A minibinder series against a Bacteroidota pyridoxamine 5'-phosphate oxidase

The target was a Bacteroidota protein annotated as pyridoxamine 5'-phosphate oxidase, possibly one domain of it. Its binding site combined a largely hydrophobic helical surface, neighbouring strands and a long, proline-rich loop.

Target sequence: MIGRLSTEQIDGVLENNTIGRIGCTDGKKTYIVPVNYVFDGKSIICHSVAGLKIQMMRKNPAVCFQVDELKSFTNWKSVIVWGEYQELQEERDRYAAMKLFVDRTIKMKISETAIPPEISELRVHPRSPGNIKPIIYRIIITEKTGRFEND

Starting binder, 66 residues: MTLQEREDEALERKLIYKAFRFLIYYVEYGRGSFTEEEWQEYNRYMKTIYHLMKRARGDPDDDNFQ

In silico complex, binder last:
Amino acid sequence: MIGRLSTEQIDGVLENNTIGRIGCTDGKKTYIVPVNYVFDGKSIICHSVAGLKIQMMRKNPAVCFQVDELKSFTNWKSVIVWGEYQELQEERDRYAAMKLFVDRTIKMKISETAIPPEISELRVHPRSPGNIKPIIYRIIITEKTGRFEND
Amino acid sequence: MTLQEREDEALERKLIYKAFRFLIYYVEYGRGSFTEEEWQEYNRYMKTIYHLMKRARGDPDDDNFQ
Repeated sequence: MIGRLSTEQIDGVLENNTIGRIGCTDGKKTYIVPVNYVFDGKSIICHSVAGLKIQMMRKNPAVCFQVDELKSFTNWKSVIVWGEYQELQEERDRYAAMKLFVDRTIKMKISETAIPPEISELRVHPRSPGNIKPIIYRIIITEKTGRFEND
Repeated sequence: MTLQEREDEALERKLIYKAFRFLIYYVEYGRGSFTEEEWQEYNRYMKTIYHLMKRARGDPDDDNFQ
């Protein structure tokens, strides 16, 4: 059976996963990349270093986000979110986001393997963490939809 | 708010920043980039944050975070 997810089921998929994909465009090129995220009930919150996706989203904040739960070809859920990129500038907002990521990791009880290591495009080893200020942003959700298939 | 509660909040804030930097580091550079000492340091931060969270909520202390 193929159908649509309810709002509660959509929120469940968003809450239960840690990796999704952001789609962004500058009007000429479309870019899709995996991202580590937290859902706070209203927004998709992410972090990044500088790079192409950040450059694109700063120019065009209209983005999409996708996450799925794939058990088999005939047993899956997929959620698409439409929304607006907003970079967090105020330190209180940045801290609240950092705390959400840390608290989520603790609640999932994944101390050694919480984050997949291979979702960034560029690597620079930052042994001087005081010199690195991460980009923290959210996607303000304007629309969310979900689809599923059960055997 | 008591003096202890203020000190706990200040400690939590410091540790959240430190732990978040480790999380970013793993996303950007992979888990093989850390020494054993760095792993233990990260674990200590996360463990302490966990206990501060439990204390702030009034939950009983435990050793469930490993």

In the starting design, the binder's first helix laid I16, Y17, F20, L23 and I24 across a surface that included target Y95, M98, F101, V102, H47 and P134. Its second helix gathered M46, I49, Y50 and M53 around target I106. All structures and effects on binding were computed, not measured. Each mutant was built on and compared with the current lead, meaning the best design up to that point.

Carrying Y29R/E38L, the binder was predicted to bind worse than the starting design. Y29, on the first helix, had rested against target V124, H125 and P126, while E38, on the second, had grazed target R127. Neither replacement held a steady contact, and the binder shifted position. Losing the ring against the loop may have mattered, but neither mutation was tested alone.

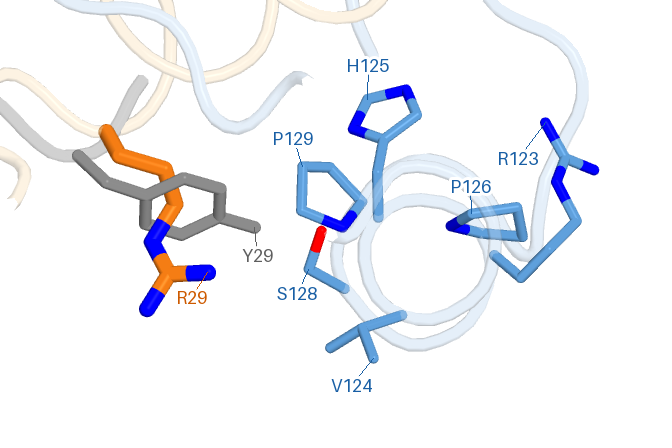
Y29R is shown near target V124, H125 and P126, with the old side chain gray, the new one orange and target residues blue. Throughout, dashed lines are the polar contacts of just the one model drawn; only those that persist from model to model count as bonds in the text.

Following N43L, predicted binding was enhanced, and this mutant became the current lead. The asparagine on the second helix had lacked a steady partner, whereas leucine reached target I110, plausibly covering exposed hydrophobic surface. Binder F20 also gained contact with target V102, and binder Y25 formed a hydrogen bond to the backbone of target R127.

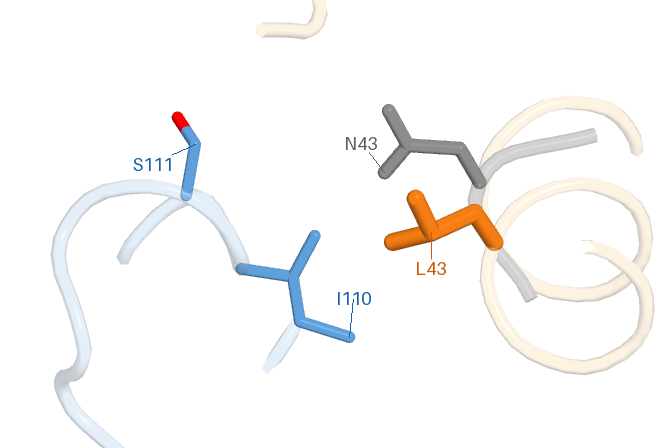
N43L is shown beside target I110 and S111.

There was reason to expect that I16S/Y25M made binding much weaker. On the first helix, I16 had nestled among target Y95, M98, K99 and V102, but serine only brushed Y95 and V102. Methionine at 25 stayed against the target loop without the hydrogen bond to R127. Putting a small polar group on a hydrophobic patch was a plausible cost, though the pairing left that unproven.

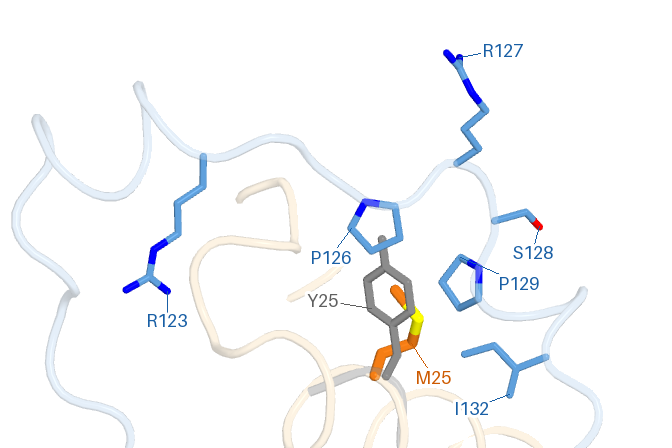
Y25M is shown with target P126, R127, P129 and I132.

Carrying E12Y/W39V, the binder was modelled as binding worse than the current lead. E12, on the first helix, had formed a salt bridge with target K99 while lying near the like-charged D103. Tyrosine instead leaned on K99 and hydrogen-bonded to D103. On the second helix, the shorter valine lost tryptophan's contact with target I110. The new interactions apparently did not repay the losses.

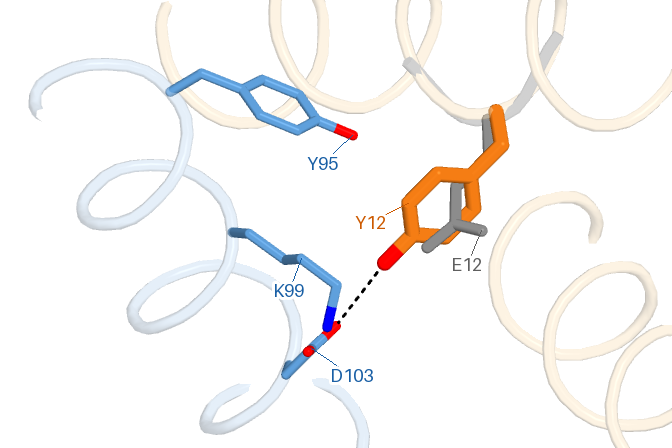
E12Y is shown with target Y95, K99 and D103.

Following F65Y/Q66S, computed binding was essentially unaltered, and the current lead stayed. In the binder's tail, tyrosine kept phenylalanine's contact with target I106, lost I110 and added hydrogen bonds to the backbone of target T105 and I106. Serine gave up only a glancing touch on I110. Gains and losses may have balanced.

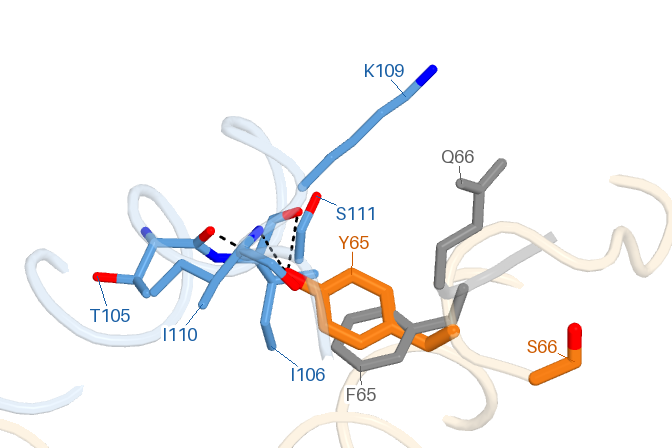
F65Y/Q66S is shown near target T105, I106 and I110.

There was reason to expect that F20Y/Y29Q made binding far weaker. Binder F20 had sat among target H47, M98, F101, V102, P134 and I136, and Y29 had touched target R123 in the current lead. The mutant could not be placed reliably, so its contacts were unknown. An added hydroxyl might have crowded the mostly nonpolar pocket, but Y29Q could also have contributed.

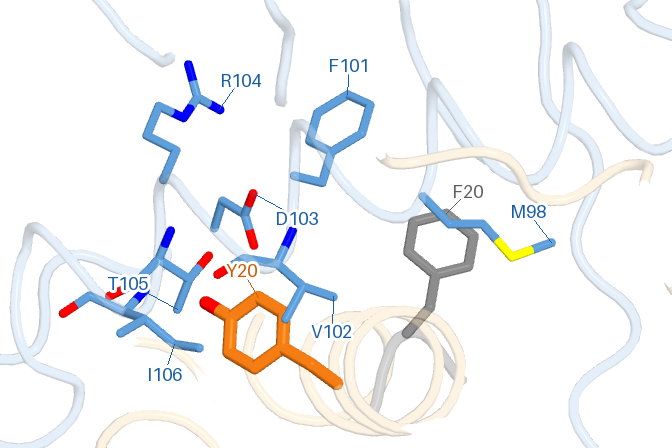
F20Y is laid onto the earlier design's pose, near target M98, F101 and V102.

Carrying R21Y, the binder was predicted to bind far worse than the current lead. This first-helix arginine had lain along target G130 and I132, whereas tyrosine met P134. Binder F20, F22 and I24 each lost a contact, although E38 gained a salt bridge with target R127. The rigid ring probably fitted the loop less well than the flexible arginine and disturbed its neighbours.

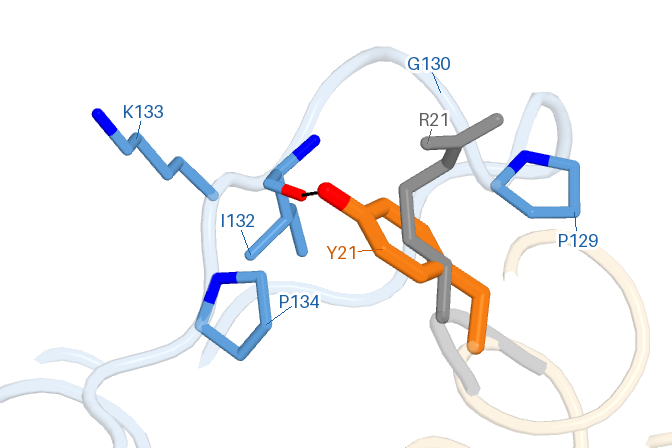
R21Y is shown with target G130, I132 and P134.

Following F20D, modelled binding was about the same, and the mutation was not kept. Aspartate retained contact with target H47 and M98 and hydrogen-bonded to H47, but left the rest of the pocket. Binder L23 gained target V102 and T105, perhaps compensating. The contacts did not fully explain why trading a large ring for a charge cost so little.

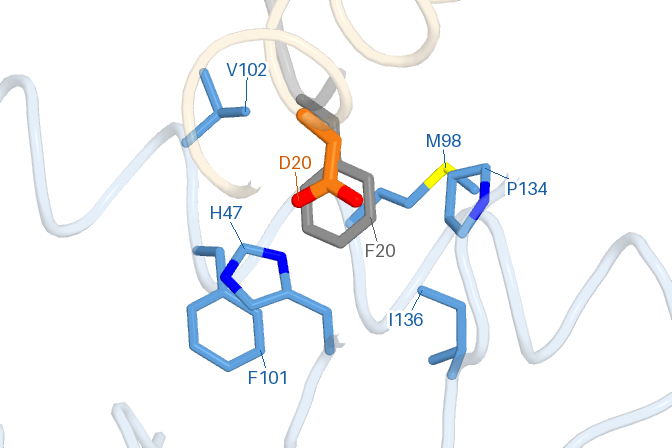
F20D is shown among target H47, M98, F101 and P134.

There was reason to expect that F22H/M46L made binding much weaker. F22, on the first helix, had rested on target P129, and histidine found no lasting partner. On the second helix, leucine kept target I106 but lost methionine's reach to V102 and T105. The binder also moved on the target, possibly because both helices lost support together.

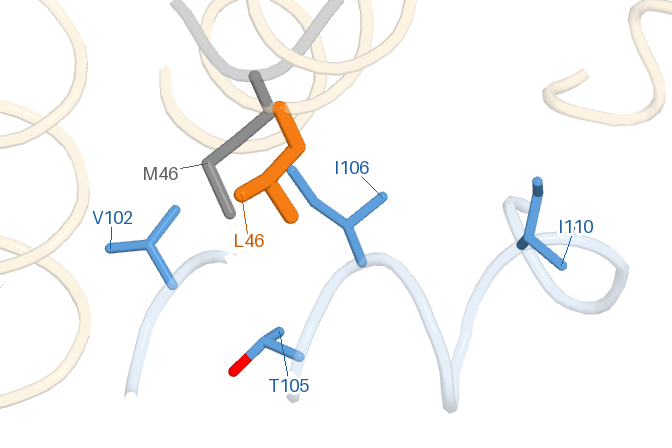
M46L is shown with target V102, T105, I106 and I110.

Carrying Y25F/I49F, the binder was expected to bind far worse than the current lead. Phenylalanine at 25 remained on the target loop but had no hydroxyl for the R127 backbone. At 49, on the second helix, the ring kept target V102 and I106 and also pressed on the acidic D103. The missing hydrogen bond or the extra bulk could have been responsible.

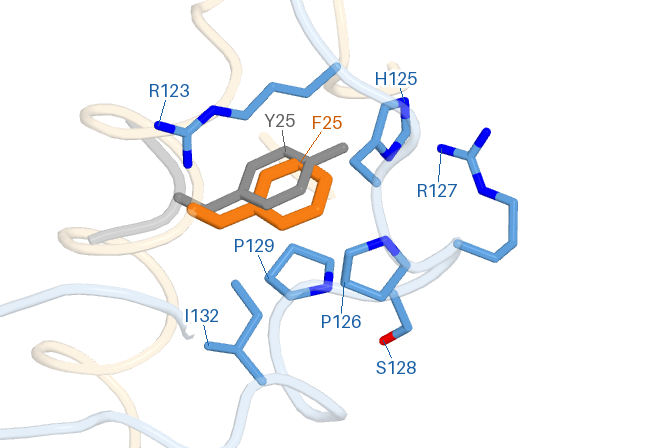
Y25F is shown with target P126, R127, S128 and P129.

Following I49W/F65M, predicted binding was sharply reduced. Tryptophan spread beyond target V102 and I106 to K99 and D103, hydrogen-bonding to the latter, while methionine in the tail kept target I110 but lost I106. Both aromatic replacements at 49 had now accompanied large setbacks, suggesting limited room there, although each came with another mutation.

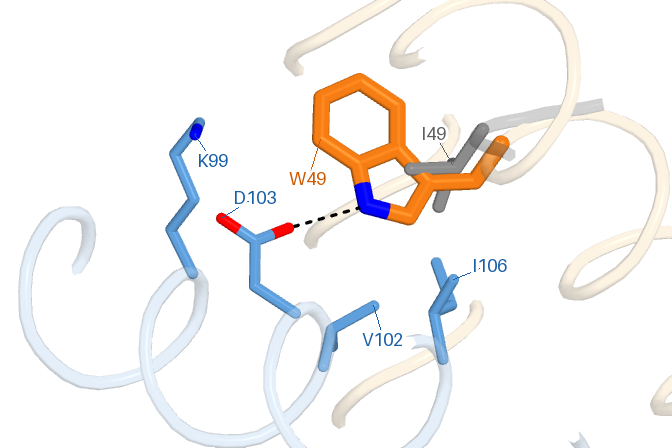
I49W is shown with target K99, V102, D103 and I106.

There was reason to expect that M53R made binding neither stronger nor weaker, and it was not retained. The second-helix methionine had touched target D103 and I106. Arginine formed a salt bridge with D103 but approached the positive K99 of the target, and binder E12 lost its bridge to K99. One charge pair seemed simply to have replaced another.

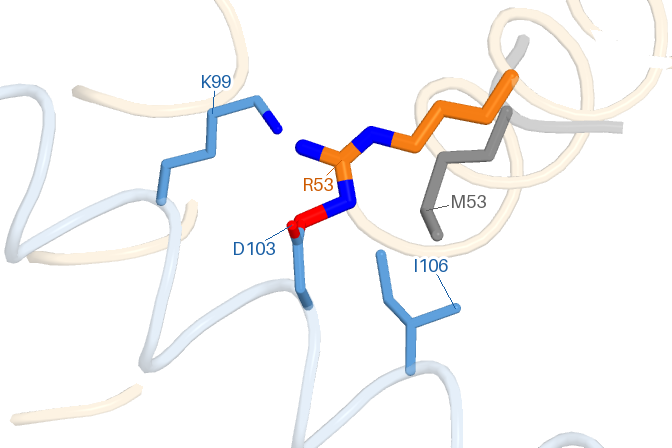
M53R is shown with target K99, D103 and I106.

Carrying F65Y alone, the binder was predicted to bind like the current lead, which stayed in place. The tail's ring still covered target I106 and exchanged I110 for K109, suggesting that either aromatic residue suited this spot.

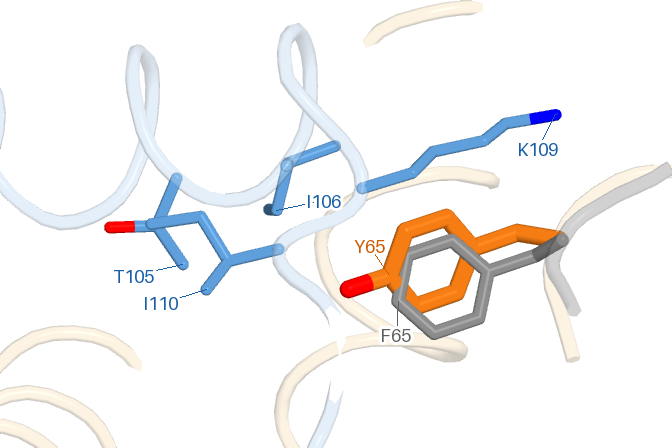
F65Y is shown with target I106, K109 and I110.

Following Y25S, computed binding was little changed, and the mutation was not carried forward. Serine gave up much of tyrosine's loop coverage but hydrogen-bonded to the backbone of target P129 in place of R127. The ring therefore looked dispensable. The earlier losses with methionine or phenylalanine here could have reflected either the absent hydroxyl or the accompanying mutations.

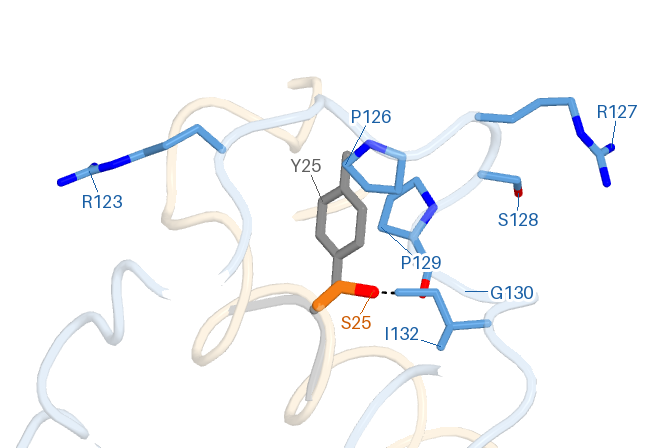
Y25S is shown with target R127, P129 and I132.

There was reason to expect that I24V/D59E made binding stronger, and this mutant became the current lead. Valine on the first helix kept isoleucine's contacts with target H47, I132 and P134, while loop position 59 had no steady partner before or after. Binder R21, Y25 and V27 gained target P134, P126 and N36, respectively, though Y25 lost its hydrogen bond. The smaller valine may have let the helix settle differently, but its effect was not isolated.

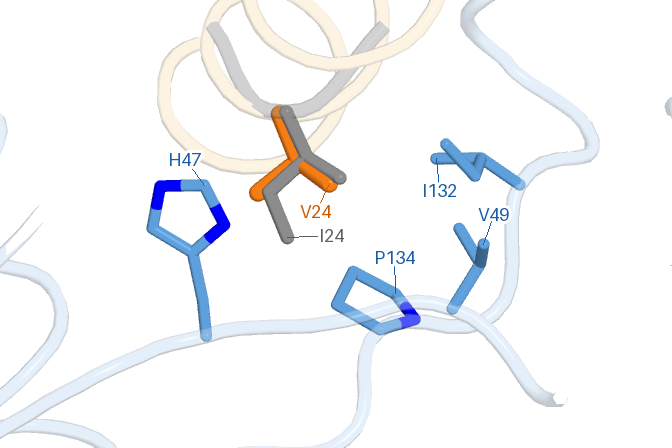
I24V is shown with target H47, I132 and P134.

Carrying I16L/A19I, the binder was modelled as binding worse than the current lead. On the first helix, leucine still touched target Y95, M98, K99 and V102, and position 19 still met V102, so these contacts did not explain the decline. Binder M46 lost V102, hinting that the altered shapes interfered with nearby packing.

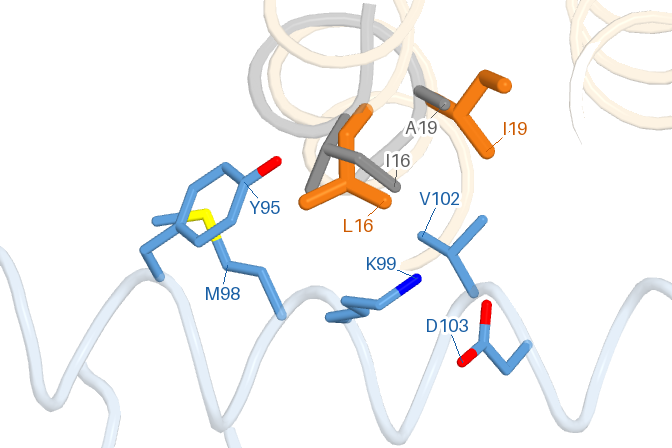
I16L/A19I is shown with target Y95, M98, K99 and V102.

Following M46L/M53Q, predicted binding was enhanced, and both second-helix mutations entered the current lead. Leucine held target T105 and I106 while releasing V102. Glutamine replaced methionine's packing with a hydrogen bond to target D103, plausibly satisfying that acid without placing a positive charge near K99. M46L had also appeared in a much weaker mutant, so its own contribution remained uncertain.

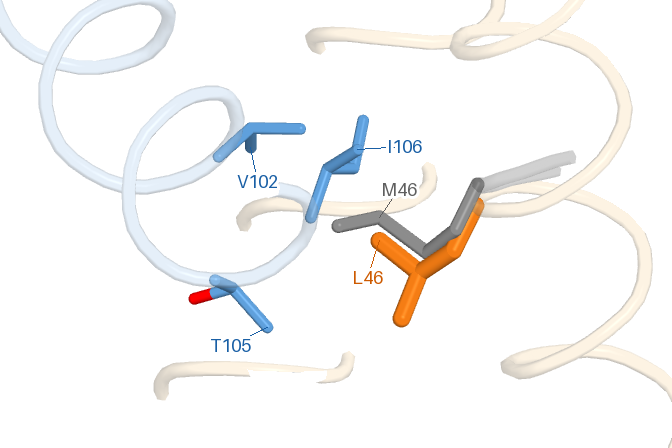
M46L is shown with target V102, T105 and I106.

There was reason to expect that Y26F/L43Q left binding about as strong as before, and the pair was not kept. Y26, on the first helix, had touched target I115 and P116 and hydrogen-bonded to the P116 backbone, all of which phenylalanine lost. L43 by then only grazed target K109, and glutamine made a hydrogen bond to it, perhaps offsetting the loss.

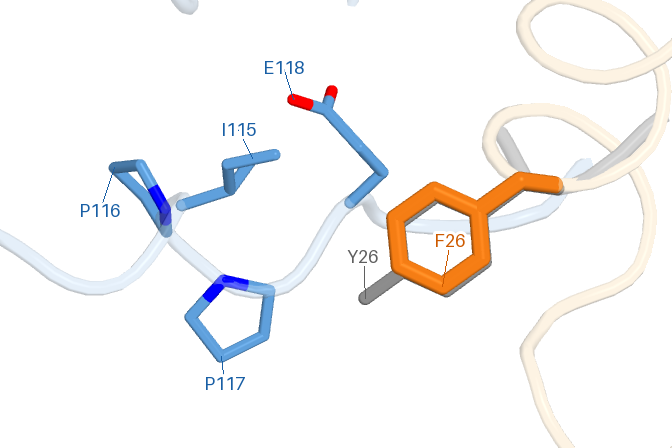
Y26F is shown with target I115 and P116.

The best design overall carried I24V/N43L/M46L/M53Q/D59E. It was predicted to bind far better than the start, with a confidently modelled interface.

Final binder: MTLQEREDEALERKLIYKAFRFLVYYVEYGRGSFTEEEWQEYLRYLKTIYHLQKRARGEPDDDNFQ

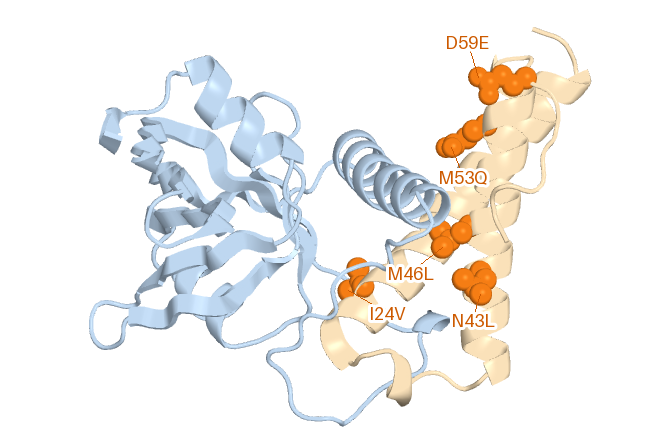
The final complex is shown with the target pale blue, the binder pale orange and side chains that differ from the start as orange spheres.

Against this target, the predictions favored a first helix with closely fitted hydrophobic residues: I16 and a small A19 against target V102 and its surroundings, and F20, L23 and V24 around target H47, F101 and P134, although aspartate was tolerated at 20. Binder Y17, never varied, hydrogen-bonded to target E91, and E12 paired with target K99. Along the target loop, the favored designs kept a flexible R21, rings at 22 and 29, and a hydroxyl-bearing tyrosine or serine at 25.

On the second helix and tail, the predictions favored aliphatic residues at 46 and 49 and rings at 50 and 65 around target I106, leucine over asparagine at 43, and a neutral hydrogen-bond donor at 53 facing target D103. The clearest change to avoid was tyrosine at 21. Paired mutations also argued, less directly, against aromatic bulk at 49, serine at 16, tyrosine at 20, a larger residue at 19 and replacement of F22 or Y29.